User: I have a target and a starting binder, and I want to learn what makes the binder better.
Target, a hemerythrin family protein from Ignavibacteriota: MTLMSFGKEQKIGIKEIDDQHKAIVDSVNHLYEIKDHEKKEILDSFNVLLSQLKNHFISEEIFMKEHKVLQFISHKLEHDRALSKYSDYYRKFKINKTPFDADILVSLKNWMENHLIKKDFQLQSYMTKN
Starting minibinder, 90 residues: NPSLFEFTMRDGDISFTMIYDAETMKYYVILNGSSEPKPATDVDIRVRDDILIVSFRYEGKRYIARGLYDPDRYTEYGLAVYVNRIEELQ

Predicted complex (target, then binder):
């Protein structure tokens, strides 16, 4: 059973961004599959996920600047909030302040789905204005 | 103007409206109800734990503002920020 799905309805039409989004979905589902594995394996996979998120947000922010996206500030602030939340969780898990709880992956899934609907689909209209 | 994104923060006698021009990627500020926007530089806008943190340089002085950011109450053209604290740093 997979935690997140990614199909046609989740694509915004920007290939690099859609590919990165798919890679993040795959990493979330992998972490969910290994949620009861040893700490080192979970930590290494979570670190990859954080790197993928950071790089994906950078790619979106570059696109927004290049295409003069009006909502750049509010979109970036959602990225900042998400990275802060999941990076803080990773640090606490790494130093044994919290055990791994798969509910963090459900939180990320819900955030990504809402962010896609609220923010990322707005970017489609900026593709066609060139 | 369809290219402008703006928001306001107010802390007693100090207030500003930040204006982002998406066409030029430049920032402007209206400070304390001044009649015209003027350029702002060294602009940093970020959020941590629902606290919006804004800093900028305006007419030779630095400002830092913090406020509660409501991510569910923004518009296409702005942000909802309240319970603000604004400091002029010099």
How does the starting design sit on the target?

Model: It lies across the target's helical residues from Lys65 to Arg91 and the loop at Lys68 to Gln71. The binder's Phe5, Tyr20, Ile45, Val47, Leu52 and Leu79 cover a greasy patch that includes the target's Phe72, Ile73 and Leu77. Around it sit charges: binder Glu23 pairs with target Lys68, and binder Asp50 with target Arg81. Everything here, structures and binding outcomes alike, is calculated; none of it comes from an experiment.

User: How does the Tyr74→Gln + Val83→Asn mutant change the binder's engagement with the target?

Model: Both old residues sit in binder loops, and neither holds a steady contact with the target. The double substitution is predicted to strengthen engagement, so it becomes the parent sequence. Gln74 now lightly touches the target's Ser74, Glu78 and Lys119, while Asn83 still reaches nothing. Contacts this slight don't explain the gain, and the pair doesn't show which substitution matters.

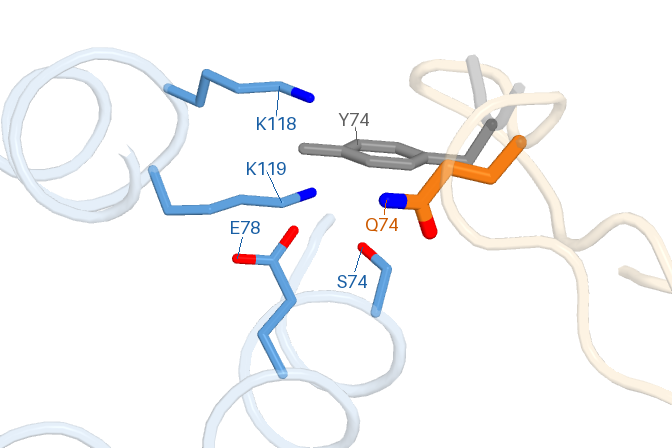
Tyr74→Gln beside the target's Ser74, Glu78, Lys118 and Lys119, with the old side chain in gray, the new one in orange and the target's residues in blue. Only one of the repeated predictions is pictured each time, with dashes for its possible hydrogen bonds; a bond that most other predictions lack is treated as absent in the text.

User: Next, Ser3→Phe + Tyr27→Phe. Is it affinity-enhancing, affinity-reducing or affinity-neutral?

Model: In the parent sequence, Ser3 grazes the target's Leu70 from a loop, and Tyr27, on a strand, lightly touches the target's Phe72 and Ile73. The prediction is affinity-reducing, so the parent sequence stays. Phe27 actually settles more firmly on target Ile73, and Phe3 brushes Lys68 and Leu70. Elsewhere, though, Phe5 loses target Leu70, and Ile45 gives up Ile73 and a backbone hydrogen bond to Lys76. Those losses probably outweigh the added grease.

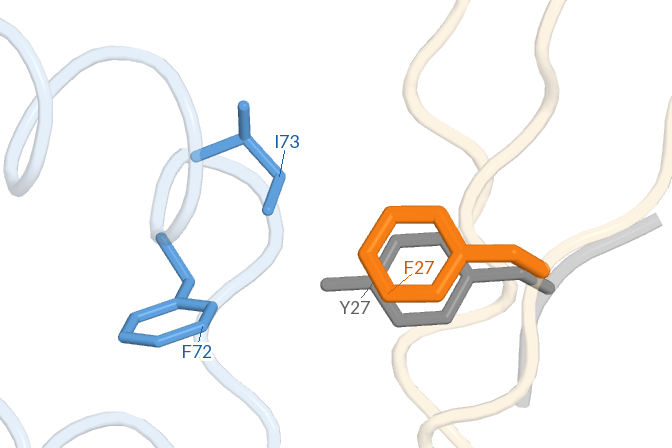
Tyr27→Phe beside the target's Phe72 and Ile73.

User: True or false: Glu23→Gln + Pro71→Gln strengthens binding to the target.

Model: Glu23 packs against target Lys68 and forms a salt bridge with it; Pro71 rests on target Arg81. Both are loop residues. False: binding is predicted to be essentially unchanged, and the parent sequence stays. Gln23 swaps the salt bridge for a hydrogen bond from its backbone to Lys68, and Gln71 shifts its packing to target Glu78. The new contacts may roughly compensate for the lost charge pair.

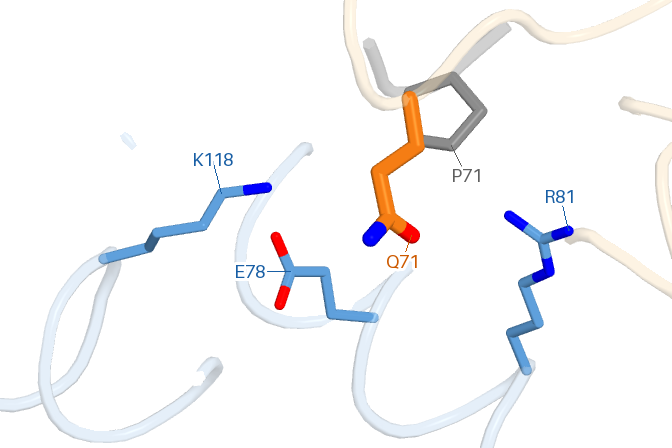
Pro71→Gln beside the target's Glu78, Arg81 and Lys118.

User: I need a binder at least as good as the parent sequence. Does the Phe5→His + Tyr69→Phe mutant clear that bar?

Model: Phe5, on the first strand, covers the target's Leu70, Gln71, Ile73 and Ser74, while Tyr69, in a loop, packs on Leu77 and Arg81. No, the mutant is expected to fall far short, and it is dropped. His5 keeps only target Ile73, and Phe69 keeps Leu77 but loses Arg81. A smaller, more polar ring probably covers this greasy surface poorly, though the share owed to each substitution is unknown.

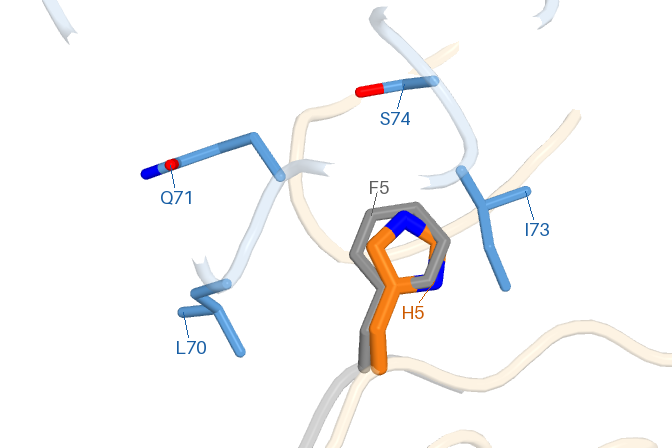
Phe5→His beside the target's Leu70, Gln71, Ile73 and Ser74.

User: How does Arg48→Thr + Leu79→Asn change engagement?

Model: Arg48, on a strand, hydrogen-bonds to target Ser84 and forms a salt bridge with target Asp88. Leu79, in a loop, packs on target Ser74 and Leu77. The pair is predicted to weaken engagement, so the parent sequence stands. Thr48 only grazes Ser84, and Asn79 has no steady contact. Losing a charge pair and a greasy contact together is a plausible cause, but the two can't be separated.

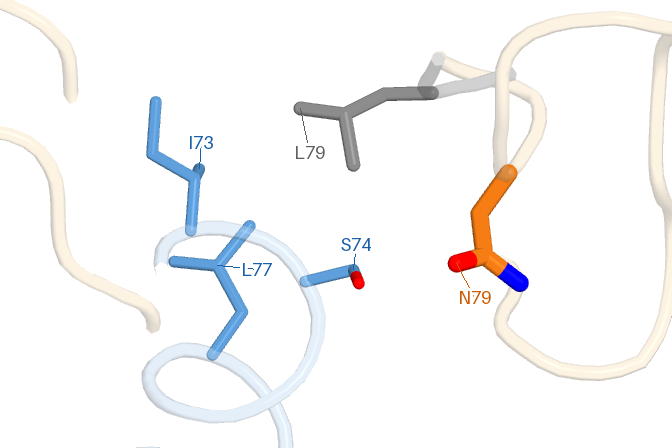
Leu79→Asn beside the target's Ile73, Ser74 and Leu77.

User: How would you categorise Arg46→Ser + Asp49→Thr: affinity-enhancing, affinity-reducing or affinity-neutral?

Model: Arg46, on a strand, lightly touches the target's Lys76, Leu77 and Asp80. Asp49, in the next loop, sits near target Asp88, where two negative charges face each other. The mutant is predicted to be affinity-neutral, and the parent sequence is kept. Ser46 makes the same light touches. Thr49 gains backbone hydrogen bonds to Arg81 and Ser84, plus one from its side chain to Ser84, while Phe5 loses target Leu70. The gains may be offset by that loss.

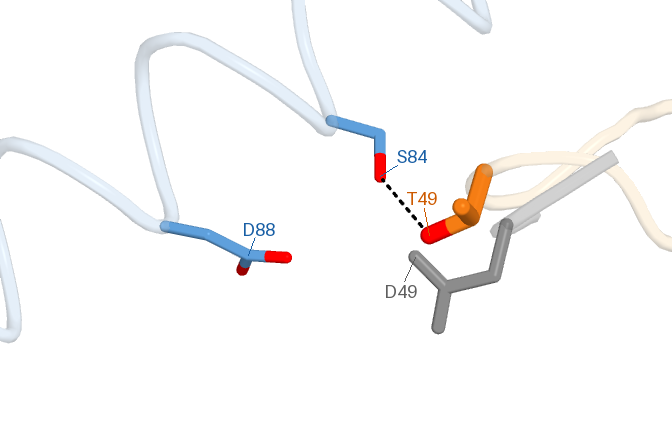
Asp49→Thr beside the target's Ser84 and Asp88.

User: True or false: Ala22→Asn strengthens binding.

Model: Ala22 is a loop residue packed against target Lys68. False; binding is predicted to get weaker, and the parent sequence remains. Asn22 does form new contacts, packing on target Leu70 and hydrogen-bonding to its backbone. But Phe5 loses Leu70 and Ser74, and Glu23 loses its salt bridge with Lys68. The local gain seems to come at its neighbours' expense.

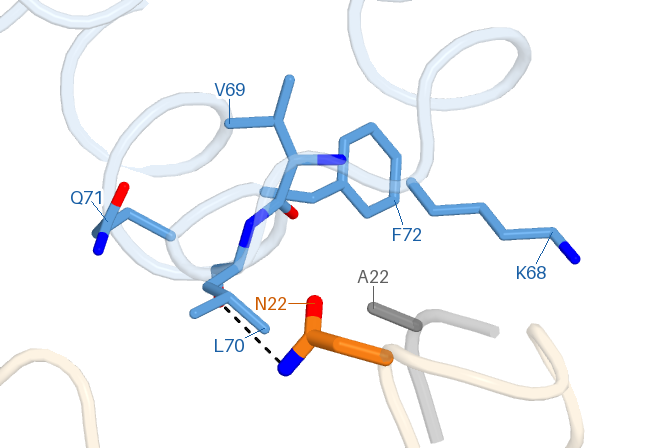
Ala22→Asn beside the target's Lys68, Val69, Leu70, Gln71 and Phe72.

User: Does the Ile45→Glu + Arg48→His mutant at least match the parent sequence?

Model: Ile45, on a strand, packs on target Ile73 and makes a backbone hydrogen bond to Lys76; Arg48 holds Ser84 and Asp88. No, it is predicted to fall far short, and it isn't carried forward. The binder adopts a different pose, in which Glu45 hydrogen-bonds with target residues from Gln71 to Ser74 and His48 packs on Lys68. An acid in place of a greasy residue probably disfavors the original arrangement, but the paired change leaves its share open.

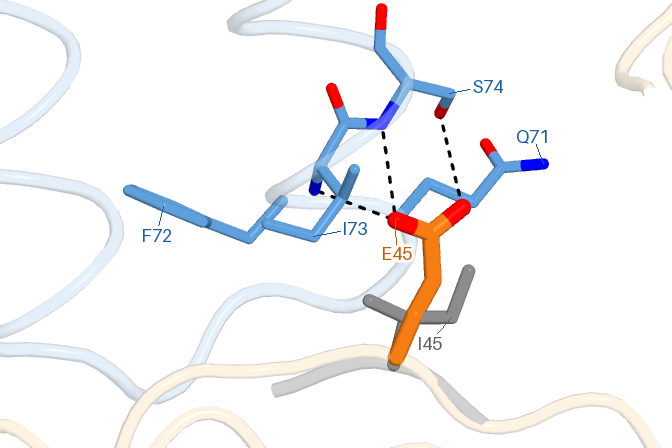
Ile45→Glu beside the target's Gln71, Phe72, Ile73 and Ser74, with the old binder laid onto the new pose.

User: How does Tyr20→Phe + Gln74→Phe affect engagement?

Model: Tyr20, on a strand, packs on target Phe72 and Ile73, and Gln74 makes only light touches. Engagement is predicted to weaken, so the parent sequence stays. Phe20 keeps both of its partners, and Phe74 gains packing on target Ser74 and Leu77. Meanwhile Phe5 loses Leu70, Ile45 loses Ile73, and the Glu23 salt bridge to Lys68 disappears. More aromatic surface doesn't seem to repay those losses.

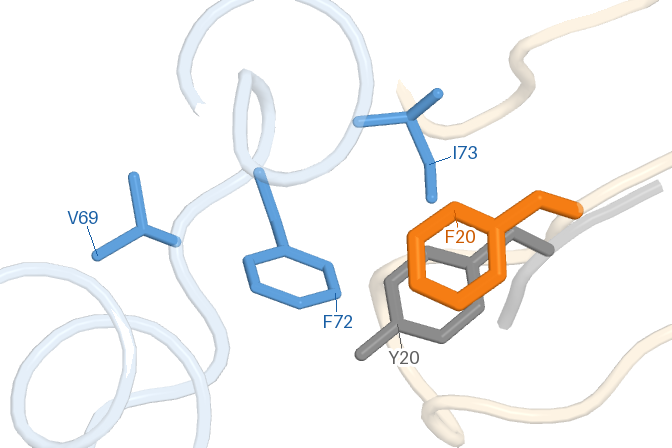
Tyr20→Phe beside the target's Val69, Phe72 and Ile73.

User: And Glu76→Val: affinity-enhancing, affinity-reducing or affinity-neutral?

Model: Glu76, in a loop, packs on target Gln71 and hydrogen-bonds to it. The substitution is predicted to be affinity-neutral, and the parent sequence is unchanged. Val76 still packs on Gln71 but has no hydrogen bond, which suggests that this bond contributes little.

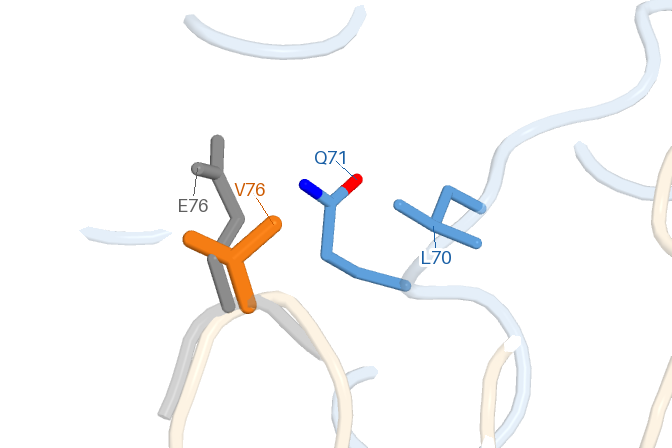
Glu76→Val beside the target's Leu70 and Gln71.

User: True or false: Leu4→Tyr + Glu23→Leu strengthens binding.

Model: Leu4, on the first strand, just brushes target Leu70, while Glu23 packs on Lys68 and pairs with its charge. False; the prediction is essentially no change, so the parent sequence stays. Tyr4 brushes Leu70 as before, and Leu23 still packs on Lys68 without the salt bridge. Retained packing may be enough here.

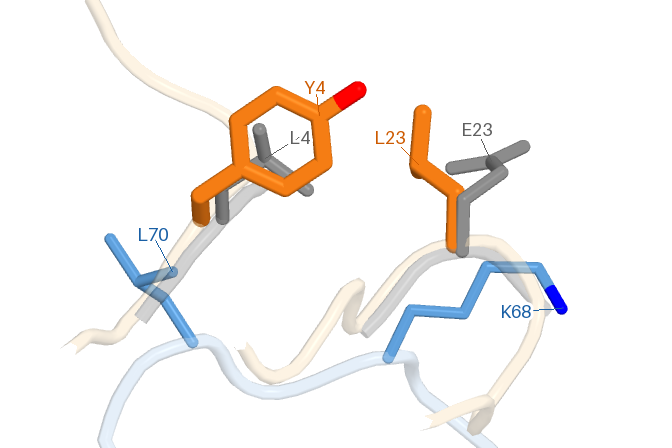
Leu4→Tyr + Glu23→Leu beside the target's Lys68 and Leu70.

User: Would Val47→Asn + Asp49→Lys give me a binder at least as good as the parent sequence?

Model: Val47, on a strand, packs on target Leu77, Asp80 and Arg81, and Asp49 faces the like charge of Asp88. No, the mutant is predicted to fall far short, and it is set aside. Asn47 only grazes its three former partners; Lys49 makes a backbone hydrogen bond to Arg81. A polar side chain against Leu77 is a likely weakness, though Lys49 may share the blame.

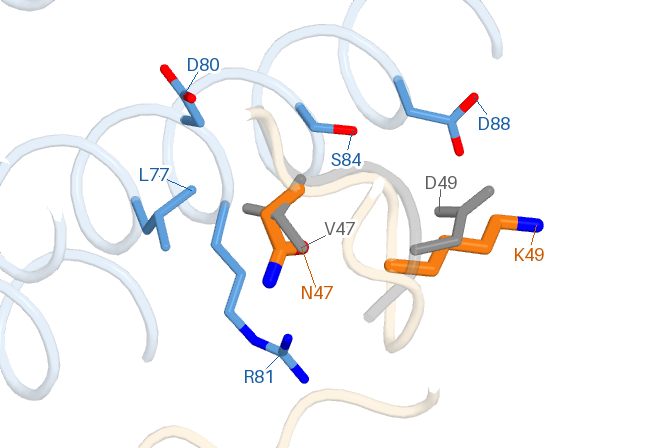
Val47→Asn + Asp49→Lys beside the target's Leu77, Asp80, Arg81, Ser84 and Asp88.

User: How does Val47→Ala + Phe56→Tyr change engagement?

Model: Val47 has the same three partners as before, and Phe56, on another strand, has no steady contact with the target. The mutant is predicted to strengthen engagement and becomes the new parent sequence. Ala47 still packs on target Leu77 and Arg81, and its backbone now hydrogen-bonds to Asp80. Asp49 also gains a backbone hydrogen bond to Arg81. The smaller side chain may allow a closer fit, but Tyr56 could contribute too.

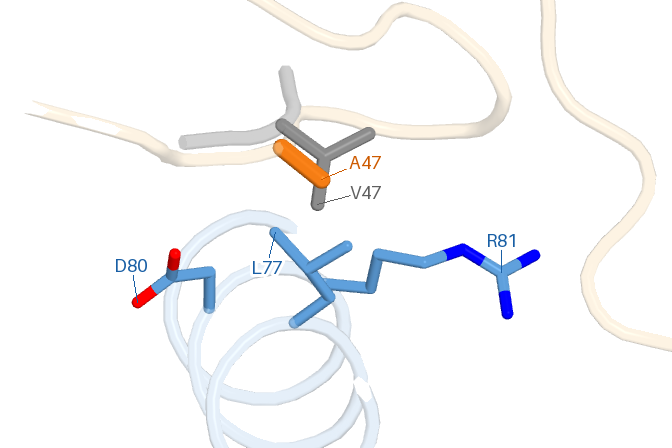
Val47→Ala beside the target's Leu77, Asp80 and Arg81.

User: Put Ala22→Asn into this new parent sequence. Affinity-enhancing, affinity-reducing or affinity-neutral?

Model: Here Ala22 only skims the target's Lys68, Val69 and Leu70. The substitution is now predicted to be affinity-enhancing, and the mutant becomes the parent sequence. Asn22 packs on Leu70, and Gln74 gains a side-chain hydrogen bond to the backbone of target Ser74. Some packing by Phe5, Ile45 and Tyr69 is lost. The contacts don't fully explain why the same substitution does better here than in the earlier parent.

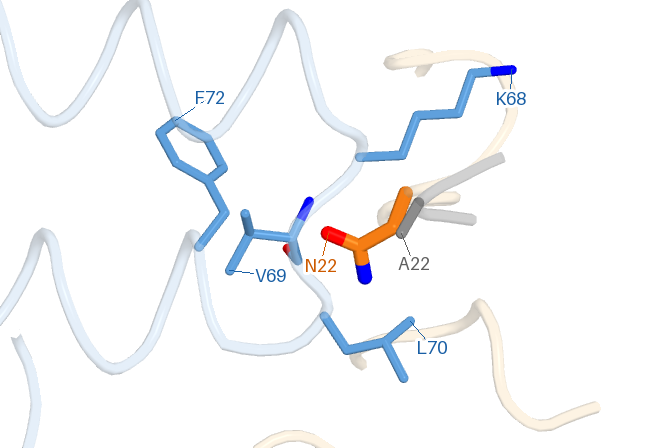
Ala22→Asn in the newer parent, beside the target's Lys68, Val69, Leu70 and Phe72.

User: True or false: Arg48→Asp + Gln74→Glu strengthens binding.

Model: Arg48 packs on target Ser84 and pairs with Asp88, though it also sits near the like charge of Arg91. Gln74 packs on target Ser74 and hydrogen-bonds to its backbone. False; binding is predicted to get weaker, and the parent sequence stays. Asp48 hydrogen-bonds to Ser84 but loses the salt bridge, while Glu74 gains one with Arg81. Placing a negative charge near Asp88 is the likelier problem, though the pair was never split.

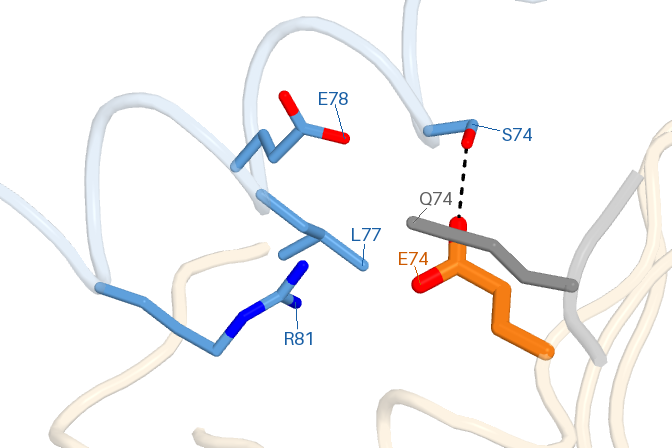
Gln74→Glu beside the target's Ser74, Leu77, Glu78 and Arg81.

User: Does the Glu76→Asp mutant clear the bar set by the parent sequence?

Model: Glu76 packs on target Leu70 and Gln71. Yes, it is predicted to match the parent sequence, but without a gain it isn't carried forward. Asp76 keeps Gln71 and adds a hydrogen bond to Ser74 and a salt bridge with Lys119. In exchange, the salt bridges from Glu23 to Lys68 and from Asp50 to Arg81 are lost, so the charge pairs may simply balance out.

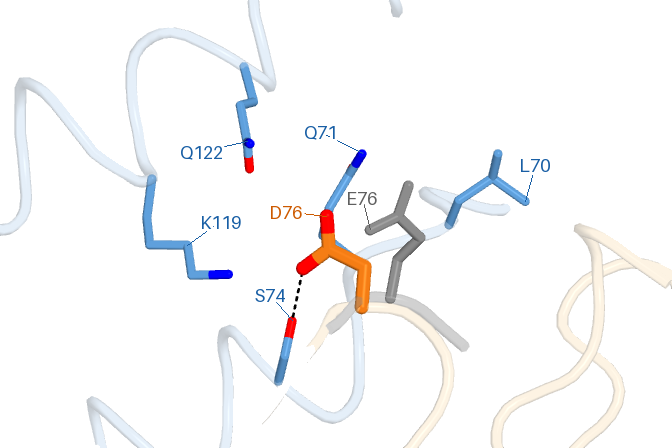
Glu76→Asp beside the target's Leu70, Gln71, Ser74, Lys119 and Gln122.

User: How does Tyr20→Glu change engagement?

Model: Tyr20 packs on target Phe72 and Ile73. Engagement is predicted to weaken greatly, and the parent sequence stays. Glu20 keeps Ile73 but loses Phe72. A charged, non-aromatic side chain probably suits this greasy spot badly.

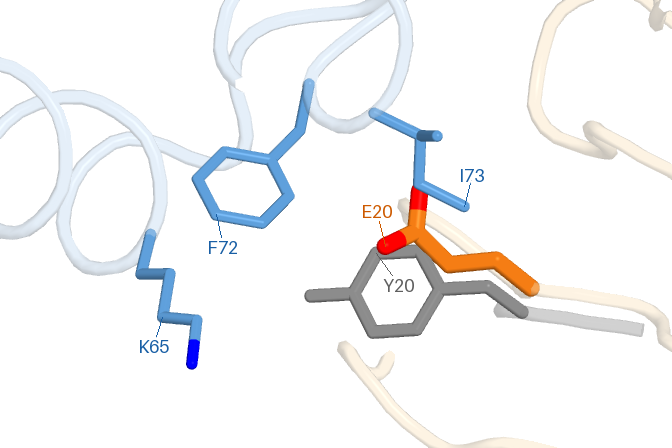
Tyr20→Glu beside the target's Lys65, Phe72 and Ile73.

User: And Ala47→Val: affinity-enhancing, affinity-reducing or affinity-neutral?

Model: Ala47 packs on target Leu77 and Arg81, with a backbone hydrogen bond to Asp80. The prediction is strongly affinity-reducing, so the parent sequence is kept. Val47 retains all of those contacts, so they don't account for the drop. Nearby, Arg48 loses its packing on Ser84, and Asp49 trades Arg81 for Ser84. The extra bulk may disturb this edge.

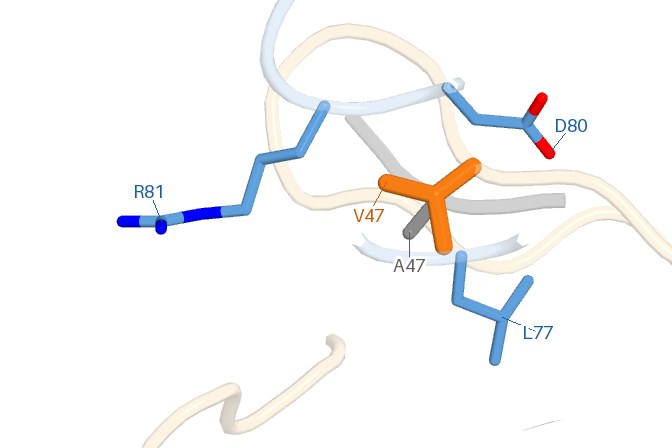
Ala47→Val beside the target's Leu77, Asp80 and Arg81.

User: Which design comes out best overall?

Model: It is the parent sequence carrying Ala22→Asn, Val47→Ala, Phe56→Tyr, Tyr74→Gln and Val83→Asn. It is predicted to bind far better than the starting design, with a confidently modelled interface.
Final binder: NPSLFEFTMRDGDISFTMIYDNETMKYYVILNGSSEPKPATDVDIRARDDILIVSYRYEGKRYIARGLYDPDRQTEYGLAVYNNRIEELQ

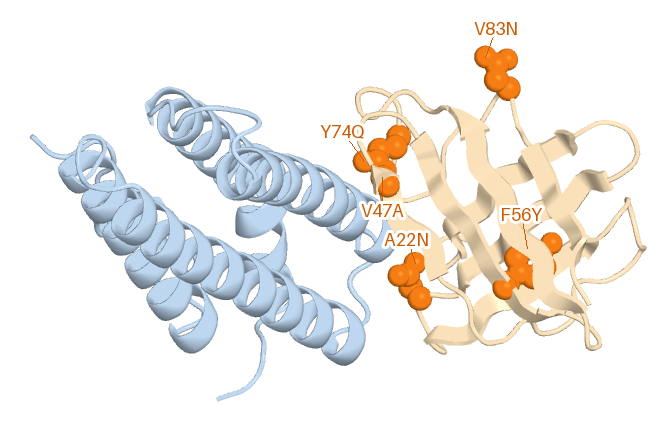
The whole final complex, with the target in pale blue, the binder in pale orange and the side chains that differ from the start as orange spheres.

User: So what does this target want from a binder?

Model: The predictions favor a greasy centre with matched charges around it. Keep an aromatic at binder position 20 against target Phe72 and Ile73: Glu alone is strongly disfavored there, while Phe was tried only alongside another change. Large hydrophobic residues also look right at 5 and 45, where His and Glu accompany large losses, though each came with a partner.

At 47, facing target Leu77 and Arg81, choose small Ala. Val is much worse in the final background, and Asn did badly in a pair. At 48, keep Arg for target Asp88; Thr, His and Asp all appear in weaker mutants, again always in pairs. Leu79 is worth keeping on similar, unseparated evidence.

Other positions are more forgiving. Glu23 can pair with target Lys68, yet mutants with Gln or Leu there hold level, and position 76 accepts Glu, Asp or Val. Gln suits 74 better than the paired trials of Phe or Glu suggest for those residues. Asn22 helps only in the later background, so retest such substitutions when their surroundings change. Above all, avoid putting charge into the greasy centre, or judging a substitution only by the contacts it adds.